The target is phosphopantetheine adenylyltransferase, possibly one domain of it.

Target sequence: MKTVITYGTFDMFHIGHLKLLERAKELGDRLIVAVSSDELNKVKGKKVIIPYDQRAKIVESIKFVDMVIPEDNWEQKIKDVKDNNVDIFVMGDDWEGKFDFLKEHCEVVYLSRTKNVSTTQFKNSAESIIKLLEQMVKELE

Starting nanobody binder, with both chains numbered sequentially from the first residue shown: DVQLQASGGGSVQAGGSLRLSCVASQNLESFYALGWYRQVPGSQRERVALIVKKNRFYAGSVEGRFTISRDNAKNSIYLQMNNLKPEDSAVYYCRARSGEIYWGQGTQVTVSS

Predicted structure:
């Protein structure tokens, strides 16, 4: 049995997330997904719409995901790899090279992301709609 | 005890091609990761190409020029190196992983400009 791990926030889960998890699962037999806690995202200055409990439960429900663990800090990756007997560490290629220090413990691979689908794009569109609605309300006062 | 025997190194001019071969002493299907690494004196070994299941991964510096392949019947993995550059000069090592890591002996590749 070969274990794969990957990390992410997985806010507002979409097809790009699903394709990444499917490709990660294809590299092994068991996929562990570490989902960023609300506390970690606050420290990173990352705006997250869906709370950790819901994000983790959604990811846990995905056919390709065998286990979900929390990501509480940046330093836990070596410990997670050792504690879970991880064979392959996977990240998106926007992180290319940044986790190569893990190569002493497991195989490290970077996967290209699905273009034209992102939580950021959806958030920006929704924010634009919200701003327009707020403007309209102000004009009626 | 696993033995890997690498061969196919040599000297070529820039733009040339070489094919590296690595023969394993046991069935390739017993390994979950198969790869080629290279080392320039004074540097750490760097991964050039990797096979995991049906997937192949390449270092950015060699993508599109190098192709890793396997032949289970011959217990062999290969690295086809096309359009070679002086920067590709290194000692090349094959590597197999099943829980432990097994290294082949190095084969020197020298690319002259």
């Amino acid at each position: 049995m070969k274990t794969v791990i990957t990390y992410g926030t997985f806010d507002m889960f979409h097809i790009g997330h699903l394709k990444l998890l499917e490709r990660a699962k294809e590299l092994g037999d068991r996929l562990i997904v570490a989902v960023s806690s609300d506390e970690l995202n606050k420290v990173k200055g990352k705006k997250v719409i869906i709370p950790y409990d819901q994000r983790a439960k959604i990811v846990e429900s995905i056919k390709f995901v065998d286990m979900v663990i929390p990501e509480d800090n940046w330093e836990q990756k070596i410990k997670d790899v050792k504690d879970n007997n991880v064979d392959i560490f996977v990240m998106g290629d926007d992180w290319e090279g940044k986790f190569d220090f893990l190569k002493e413990h497991c195989e490290v691979v970077y996967l290209s992301r699905t273009k034209n689908v992102s939580t950021t794009q959806f958030k920006n569109s929704a924010e634009s709609i919200i701003k327009l609605l707020e403007q309209m309300v102000k004009e009626l006062e | 005890d696993v033995q890997l025997q690498a061969s196919g190194g040599g000297s070529v001019q820039a733009g040339g091609s070489l094919r590296l071969s690595c023969v394993a002493s046991q069935n390739l299907e017993s390994f979950y990761a198969l790869g080629w690494y290279r080392q320039v004196p004074g540097s750490q070994r760097e991964r050039v190409a990797l096979i995991v299941k049906k997937n192949r991964f390449y270092a950015g510096s060699v993508e599109g020029r190098f192709t890793i392949s396997r032949d289970n019947a011959k217990n062999s993995i290969y690295l086809q190196m096309n359009n070679l550059k002086p920067e590709d000069s290194a000692v090349y090592y094959c590597r197999a992983r099943s829980g432990e890591i097994y290294w082949g002996q190095g084969t020197q590749v020298t690319v002259s400009s």

The structures, and every effect on binding described here, come from a structure prediction model and the scores it gives the interface; nothing was measured.

According to the prediction, the A33L variant binds the target worse than the starting design, which therefore remains the working design. Binder residue A33 lies in CDR1, where its small methyl side chain rests against E107, a strand residue of the target. Leucine is uncharged like alanine but considerably larger, and the model finds no reliable placement for the variant. The likely problem is bulk, in a spot that alanine fills without crowding.

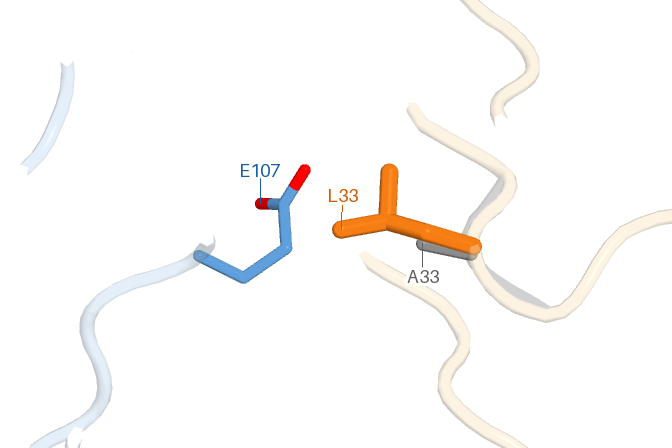
Close-up of A33L laid onto the earlier design's pose, with the old side chain in gray, the new one in orange and target residue E107 in blue. Dashes in these pictures mark polar contacts in a single prediction; the text counts only contacts that most of the models share.

The next candidate carries F57W, a substitution predicted to weaken binding, and it is not kept. F57, in CDR2 of the binder, sits against a greasy patch of the target formed by L27, V109 and L111. Tryptophan is also aromatic and largely hydrophobic, so the character of the contact should suit the patch. Its larger ring system may simply not fit the space that phenylalanine occupies; the model gives no dependable pose from which to check this.

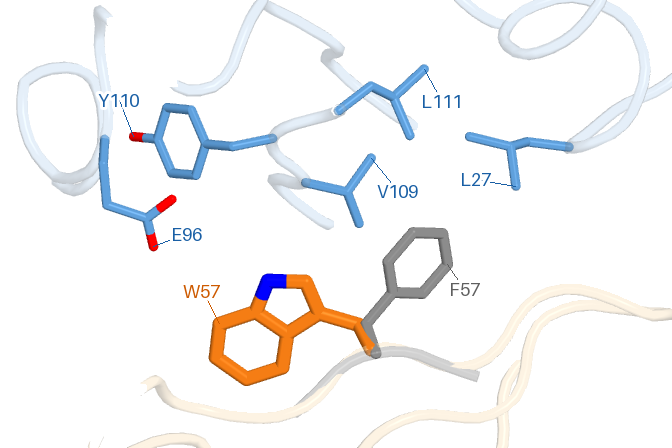
Close-up of F57W laid onto the earlier design's pose, with target residues L27, E96, V109, Y110 and L111.

In comparison to the working design, the binder carrying K53Y shows a predicted loss of affinity for the target, and K53 is retained. This CDR2 lysine does two things at once: its chain lies along L27 and G28 of the target, and its positive charge forms a salt bridge with D29. Tyrosine could still offer a surface to L27, but it has no charge to pair with the aspartate. Loss of that pairing is the probable reason for the result, although the variant's own contacts cannot be read with confidence.

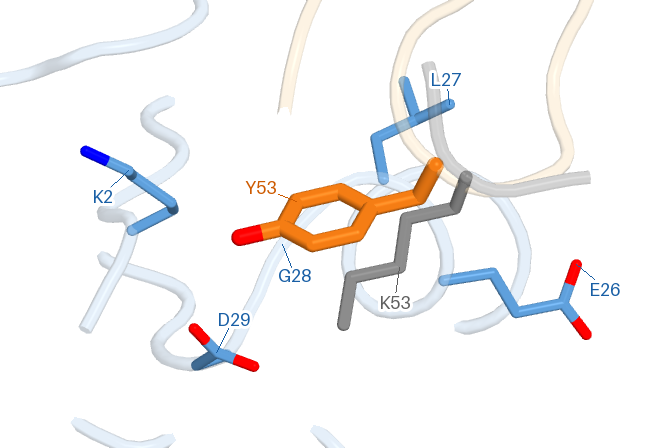
Close-up of K53Y laid onto the earlier design's pose, with target residues K2, E26, L27, G28 and D29.

Adding Y32E to the binder should, by the prediction, make binding weaker, so the substitution is dropped. Y32 belongs to CDR1 and packs against K2, D87 and I88 of the target. Glutamate gives up the aromatic ring and introduces a negative charge into a neighborhood that contains D87 as well as K2. Any attraction to the lysine apparently does not make up for this, and the interface is no longer placed with confidence.

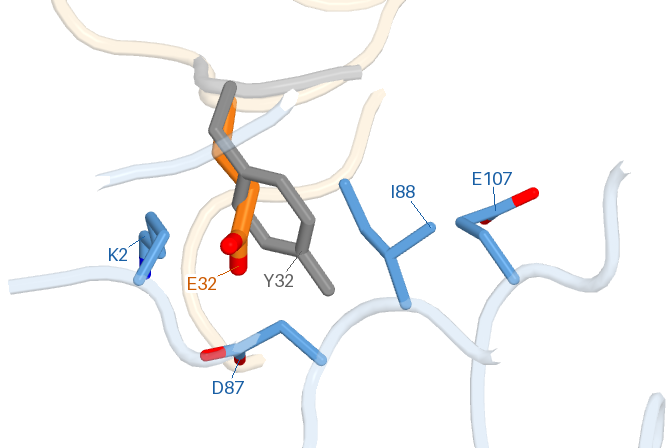
Close-up of Y32E laid onto the earlier design's pose, with target residues K2, D87, I88 and E107.

According to the prediction, the N55S variant binds the target better than the working design, and the substitution is carried forward. N55 is a CDR2 residue that packs on L27 of the target. The shorter serine only grazes that leucine, so the visible contact shrinks while the predicted binding improves. The contacts do not explain the gain.

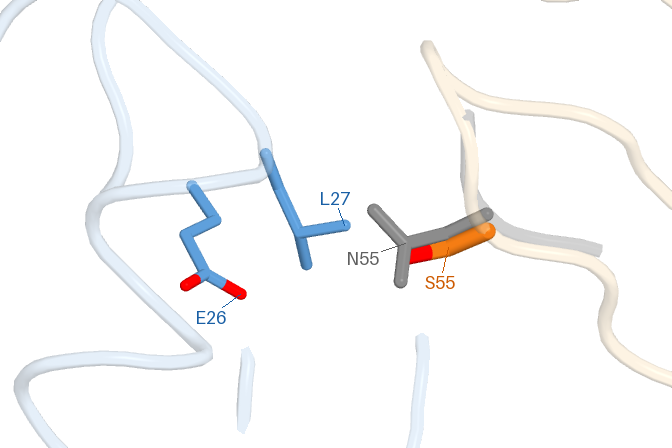
Close-up of N55S, with target residues E26 and L27.

Y32H, tested on the design that now contains S55, is predicted to weaken binding by a large margin, and Y32 stays. The tyrosine still packs on K2, D87 and I88 of the target. Histidine keeps an aromatic ring, but a smaller and more polar one, which probably covers this surface less well. The model offers no trustworthy arrangement for the variant, so the replacement contacts remain unknown.

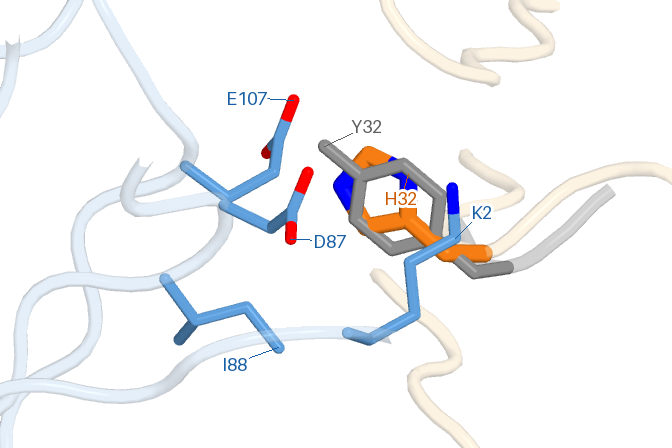
Close-up of Y32H, with target residues K2, D87, I88 and E107.

In comparison to the working design, the binder carrying R97Y shows a large predicted loss of affinity for the target; the arginine is kept. R97 is a CDR3 residue that both packs on E107 of the target and forms a salt bridge with it. Tyrosine supplies a sizeable side chain but no positive charge. The missing charge is the likeliest cause, since a glutamate has little to gain from an uncharged ring in place of an ionic partner.

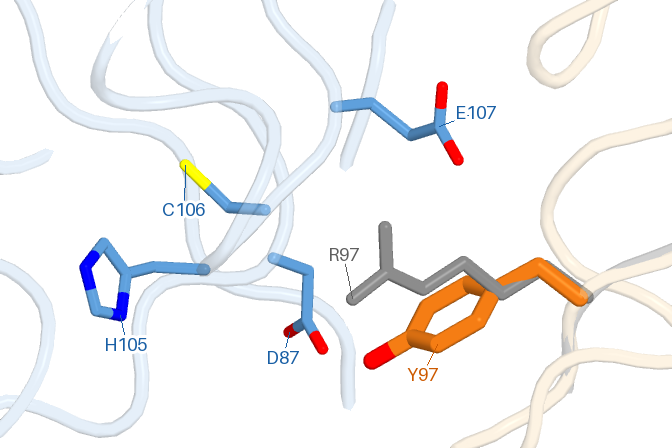
Close-up of R97Y laid onto the earlier design's pose, with target residues D87, H105, C106 and E107.

Adding L50S to the binder should make binding much weaker, as the model sees it, and the working design is unchanged. L50 lies in CDR2 and makes only marginal contact with E107 and V109 of the target. Serine is smaller and polar, so it removes hydrophobic bulk from this position. The slight contacts of L50 do not account for so large an effect; a supporting role within the binder is possible but cannot be confirmed from them.

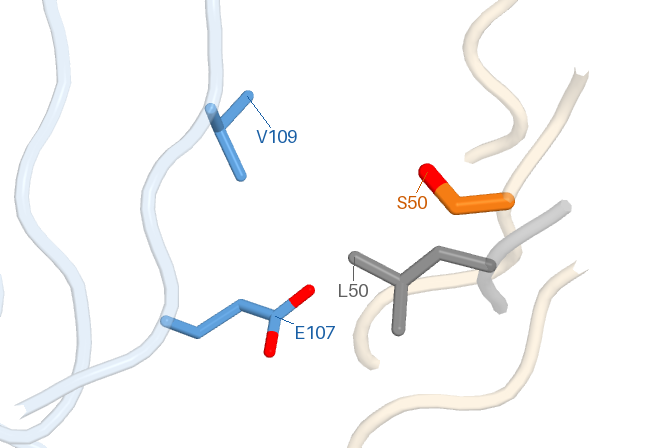
Close-up of L50S, with target residues E107 and V109.

According to the prediction, the Y32G variant binds the target far worse than the working design, and it is rejected. Glycine has no side chain beyond a hydrogen atom, so the ring that covers K2, D87 and I88 of the target disappears entirely. The loss of that packing surface is a sufficient explanation on chemical grounds, even though no credible pose is available for the variant.

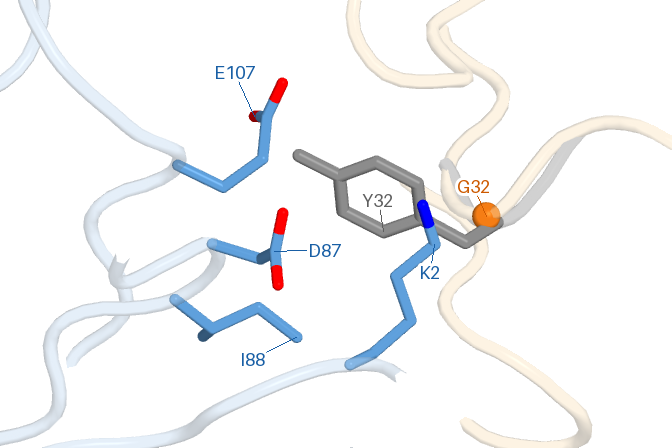
Close-up of Y32G laid onto the earlier design's pose, with target residues K2, D87, I88 and E107.

Y32L is likewise a single substitution in CDR1, and it is predicted to weaken binding strongly; Y32 remains in place. Leucine is hydrophobic and of moderate size, so it could in principle cover I88 of the target. What it lacks is an aromatic ring. The inference is that greasiness alone does not replace the broad, flat face that tyrosine presents to K2, D87 and I88.

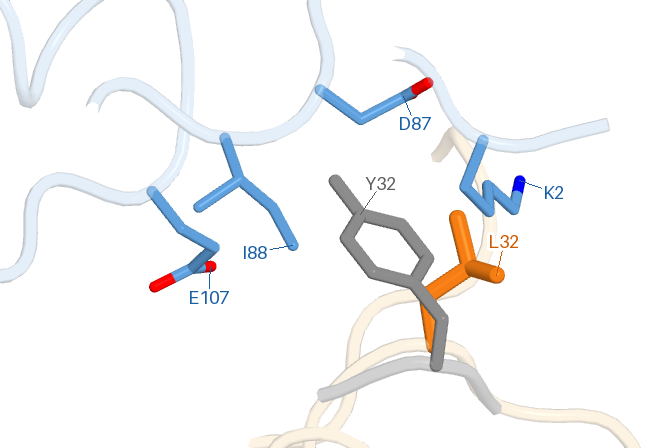
Close-up of Y32L laid onto the earlier design's pose, with target residues K2, D87, I88 and E107.

In comparison to the working design, the binder carrying R97Q shows a large predicted loss of affinity for the target, and R97 is again retained. Glutamine is polar and can form hydrogen bonds, but it is neutral, so it cannot reproduce the salt bridge that this CDR3 arginine makes with E107 of the target. As with the tyrosine tried here, loss of the positive charge is the simplest explanation.

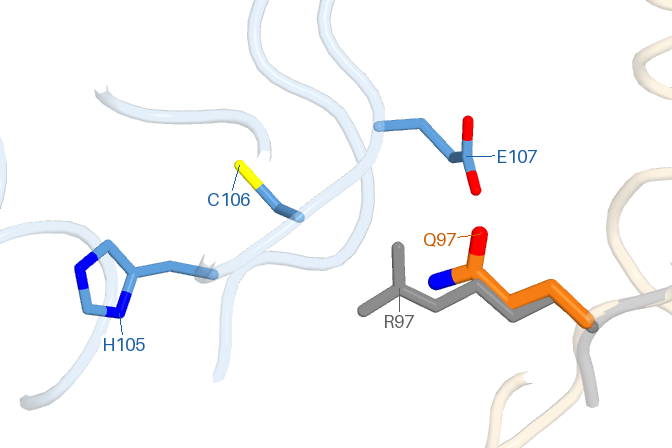
Close-up of R97Q laid onto the earlier design's pose, with target residues H105, C106 and E107.

Adding R95F to the binder should make binding much weaker according to the model, and the substitution is discarded. R95 is a second CDR3 arginine that forms a salt bridge with E107 of the target. Phenylalanine replaces a charged group with a hydrophobic ring, leaving the glutamate with one ionic partner fewer. That is probably what costs affinity, although the variant's interface is too uncertain to inspect.

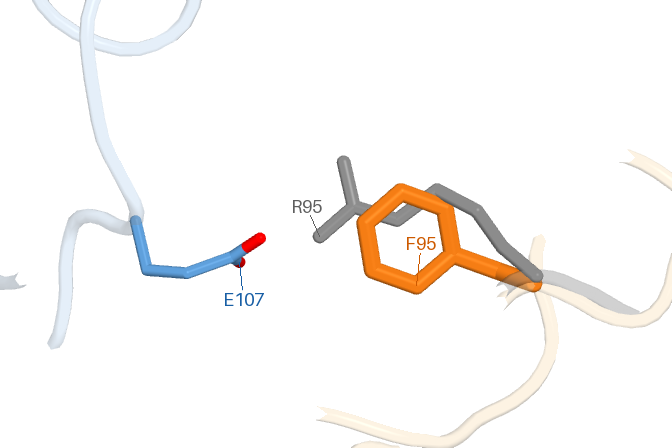
Close-up of R95F laid onto the earlier design's pose, with target residue E107.

According to the prediction, the Y32E variant, now examined in the presence of S55, binds the target far worse than the working design. It is not adopted. The substitution was also unfavorable beside N55, so the change at position 55 does not rescue it. The same inference holds: glutamate lacks the ring that packs on K2, D87 and I88 of the target, and it brings negative charge near D87.

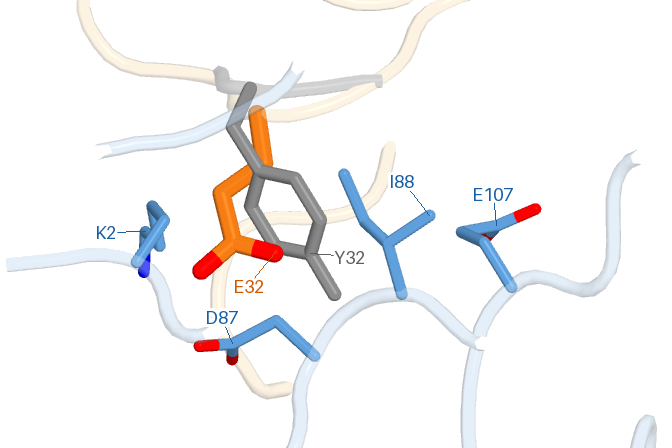
Close-up of Y32E laid onto the earlier design's pose, with target residues K2, D87, I88 and E107.

A33R is predicted to weaken binding greatly, and the alanine is kept. On charge alone the substitution looks reasonable, because A33 of CDR1 packs on E107 of the target and arginine could pair with a glutamate. Arginine is, however, far larger than alanine. Together with the result for leucine, this suggests that size matters more than charge here, though no clear pose exists to show where the new side chain would go.

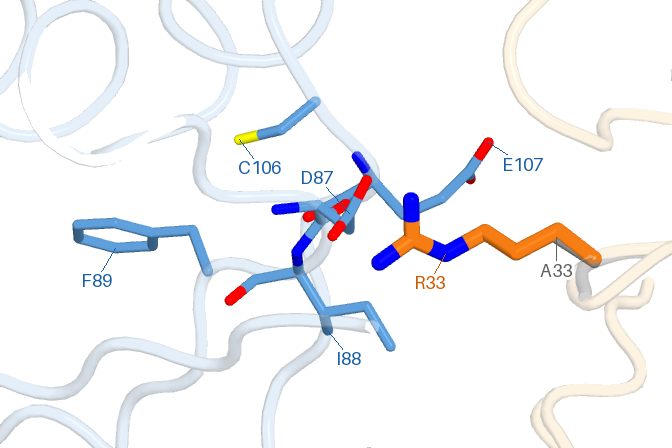
Close-up of A33R laid onto the earlier design's pose, with target residues D87, I88, F89, C106 and E107.

In comparison to the working design, the binder carrying Y32F shows a predicted gain in affinity for the target, and F32 is carried forward. Phenylalanine retains the aromatic ring and loses only the hydroxyl group. It still packs on K2 and D87 of the target and now also touches E107, while V52 in CDR2 gains packing on I88. A plausible reason is that the tyrosine hydroxyl, which has no hydrogen bond to the target in the model, is a polar group better left out of this contact.

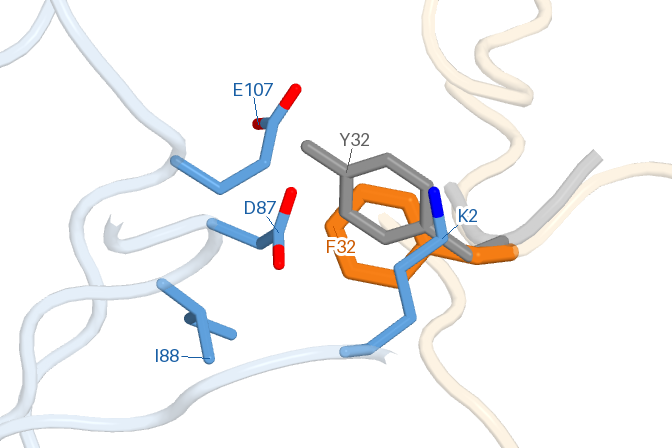
Close-up of Y32F, with target residues K2, D87, I88 and E107.

Adding K53R to the binder should make binding tighter, the model predicts, and R53 joins the working design. The CDR2 lysine packs on L27 of the target and forms a salt bridge with D29. Arginine preserves both interactions and adds packing on G28. Its larger charged group probably lets it cover more of this surface without giving up the ionic pair.

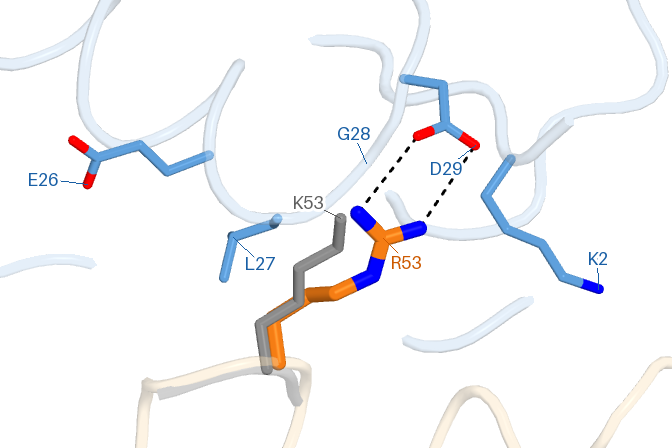
Close-up of K53R, with target residues K2, E26, L27, G28 and D29.

According to the prediction, the L50Y variant binds the target far worse than the working design, and L50 is retained. Tyrosine is bulkier than leucine and carries a hydroxyl group, whereas L50 only brushes against E107 and V109 of the target. Crowding is a reasonable suspicion, but the interface cannot be placed confidently and the original contacts are too slight to settle the matter.

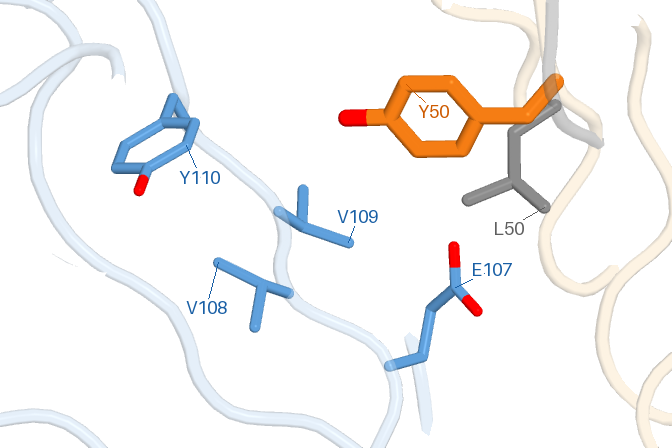
Close-up of L50Y, with target residues E107, V108, V109 and Y110.

F32D is predicted to weaken binding severely, and F32 stays in the working design. Here the model does show what replaces the ring. Aspartate packs on K2 of the target and forms a salt bridge with it, but it also sits close to the like-charged D87, and packing on I88 is lost. Elsewhere, the backbone hydrogen bond from S98 in CDR3 to K2 disappears. One new ionic pair seemingly cannot offset the lost aromatic surface and the repulsion from D87.

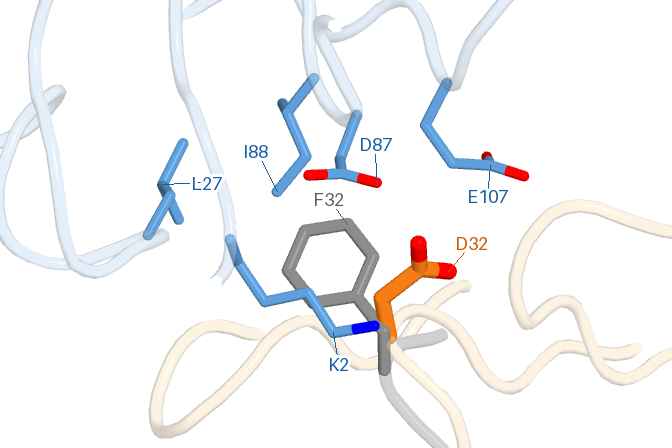
Close-up of F32D, with target residues K2, L27, D87, I88 and E107.

The best design overall combines N55S, Y32F and K53R, and is predicted to bind far better than the starting nanobody, with moderate confidence in its interface.

Final binder sequence: DVQLQASGGGSVQAGGSLRLSCVASQNLESFFALGWYRQVPGSQRERVALIVRKSRFYAGSVEGRFTISRDNAKNSIYLQMNNLKPEDSAVYYCRARSGEIYWGQGTQVTVSS

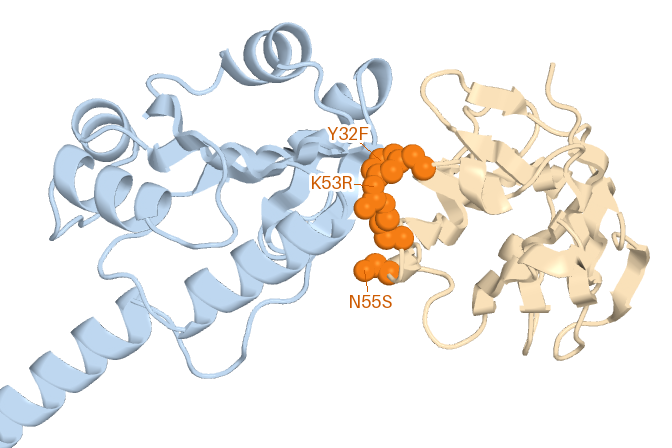
The whole final complex, with the target in pale blue, the binder in pale orange and the side chains that differ from the start as orange spheres.

For this target, the predictions favor a binder with a flat, hydrophobic aromatic residue at position 32, set against K2, D87 and I88. Phenylalanine is preferred to tyrosine there, while acidic, small, aliphatic and histidine replacements all score worse. Position 53 calls for a long, positively charged side chain that can lie on L27 and pair with D29, and arginine is favored over lysine. In CDR3, arginines at 95 and 97 both serve E107, and none of the uncharged replacements tried is tolerated. Position 33 should stay small, even though a glutamate lies nearby. Phenylalanine at 57 suits the hydrophobic patch of L27, V109 and L111, with tryptophan the only alternative examined. Leucine is best left at 50, and serine is preferred at 55, but the contacts explain neither preference. R47, which pairs with E107 despite lying near K103, and the S98 backbone bond to K2 also belong to the modelled interface, though neither residue was varied. The main things to avoid are added bulk at 33, negative charge beside D87, and loss of the positive charges that face E107 and D29.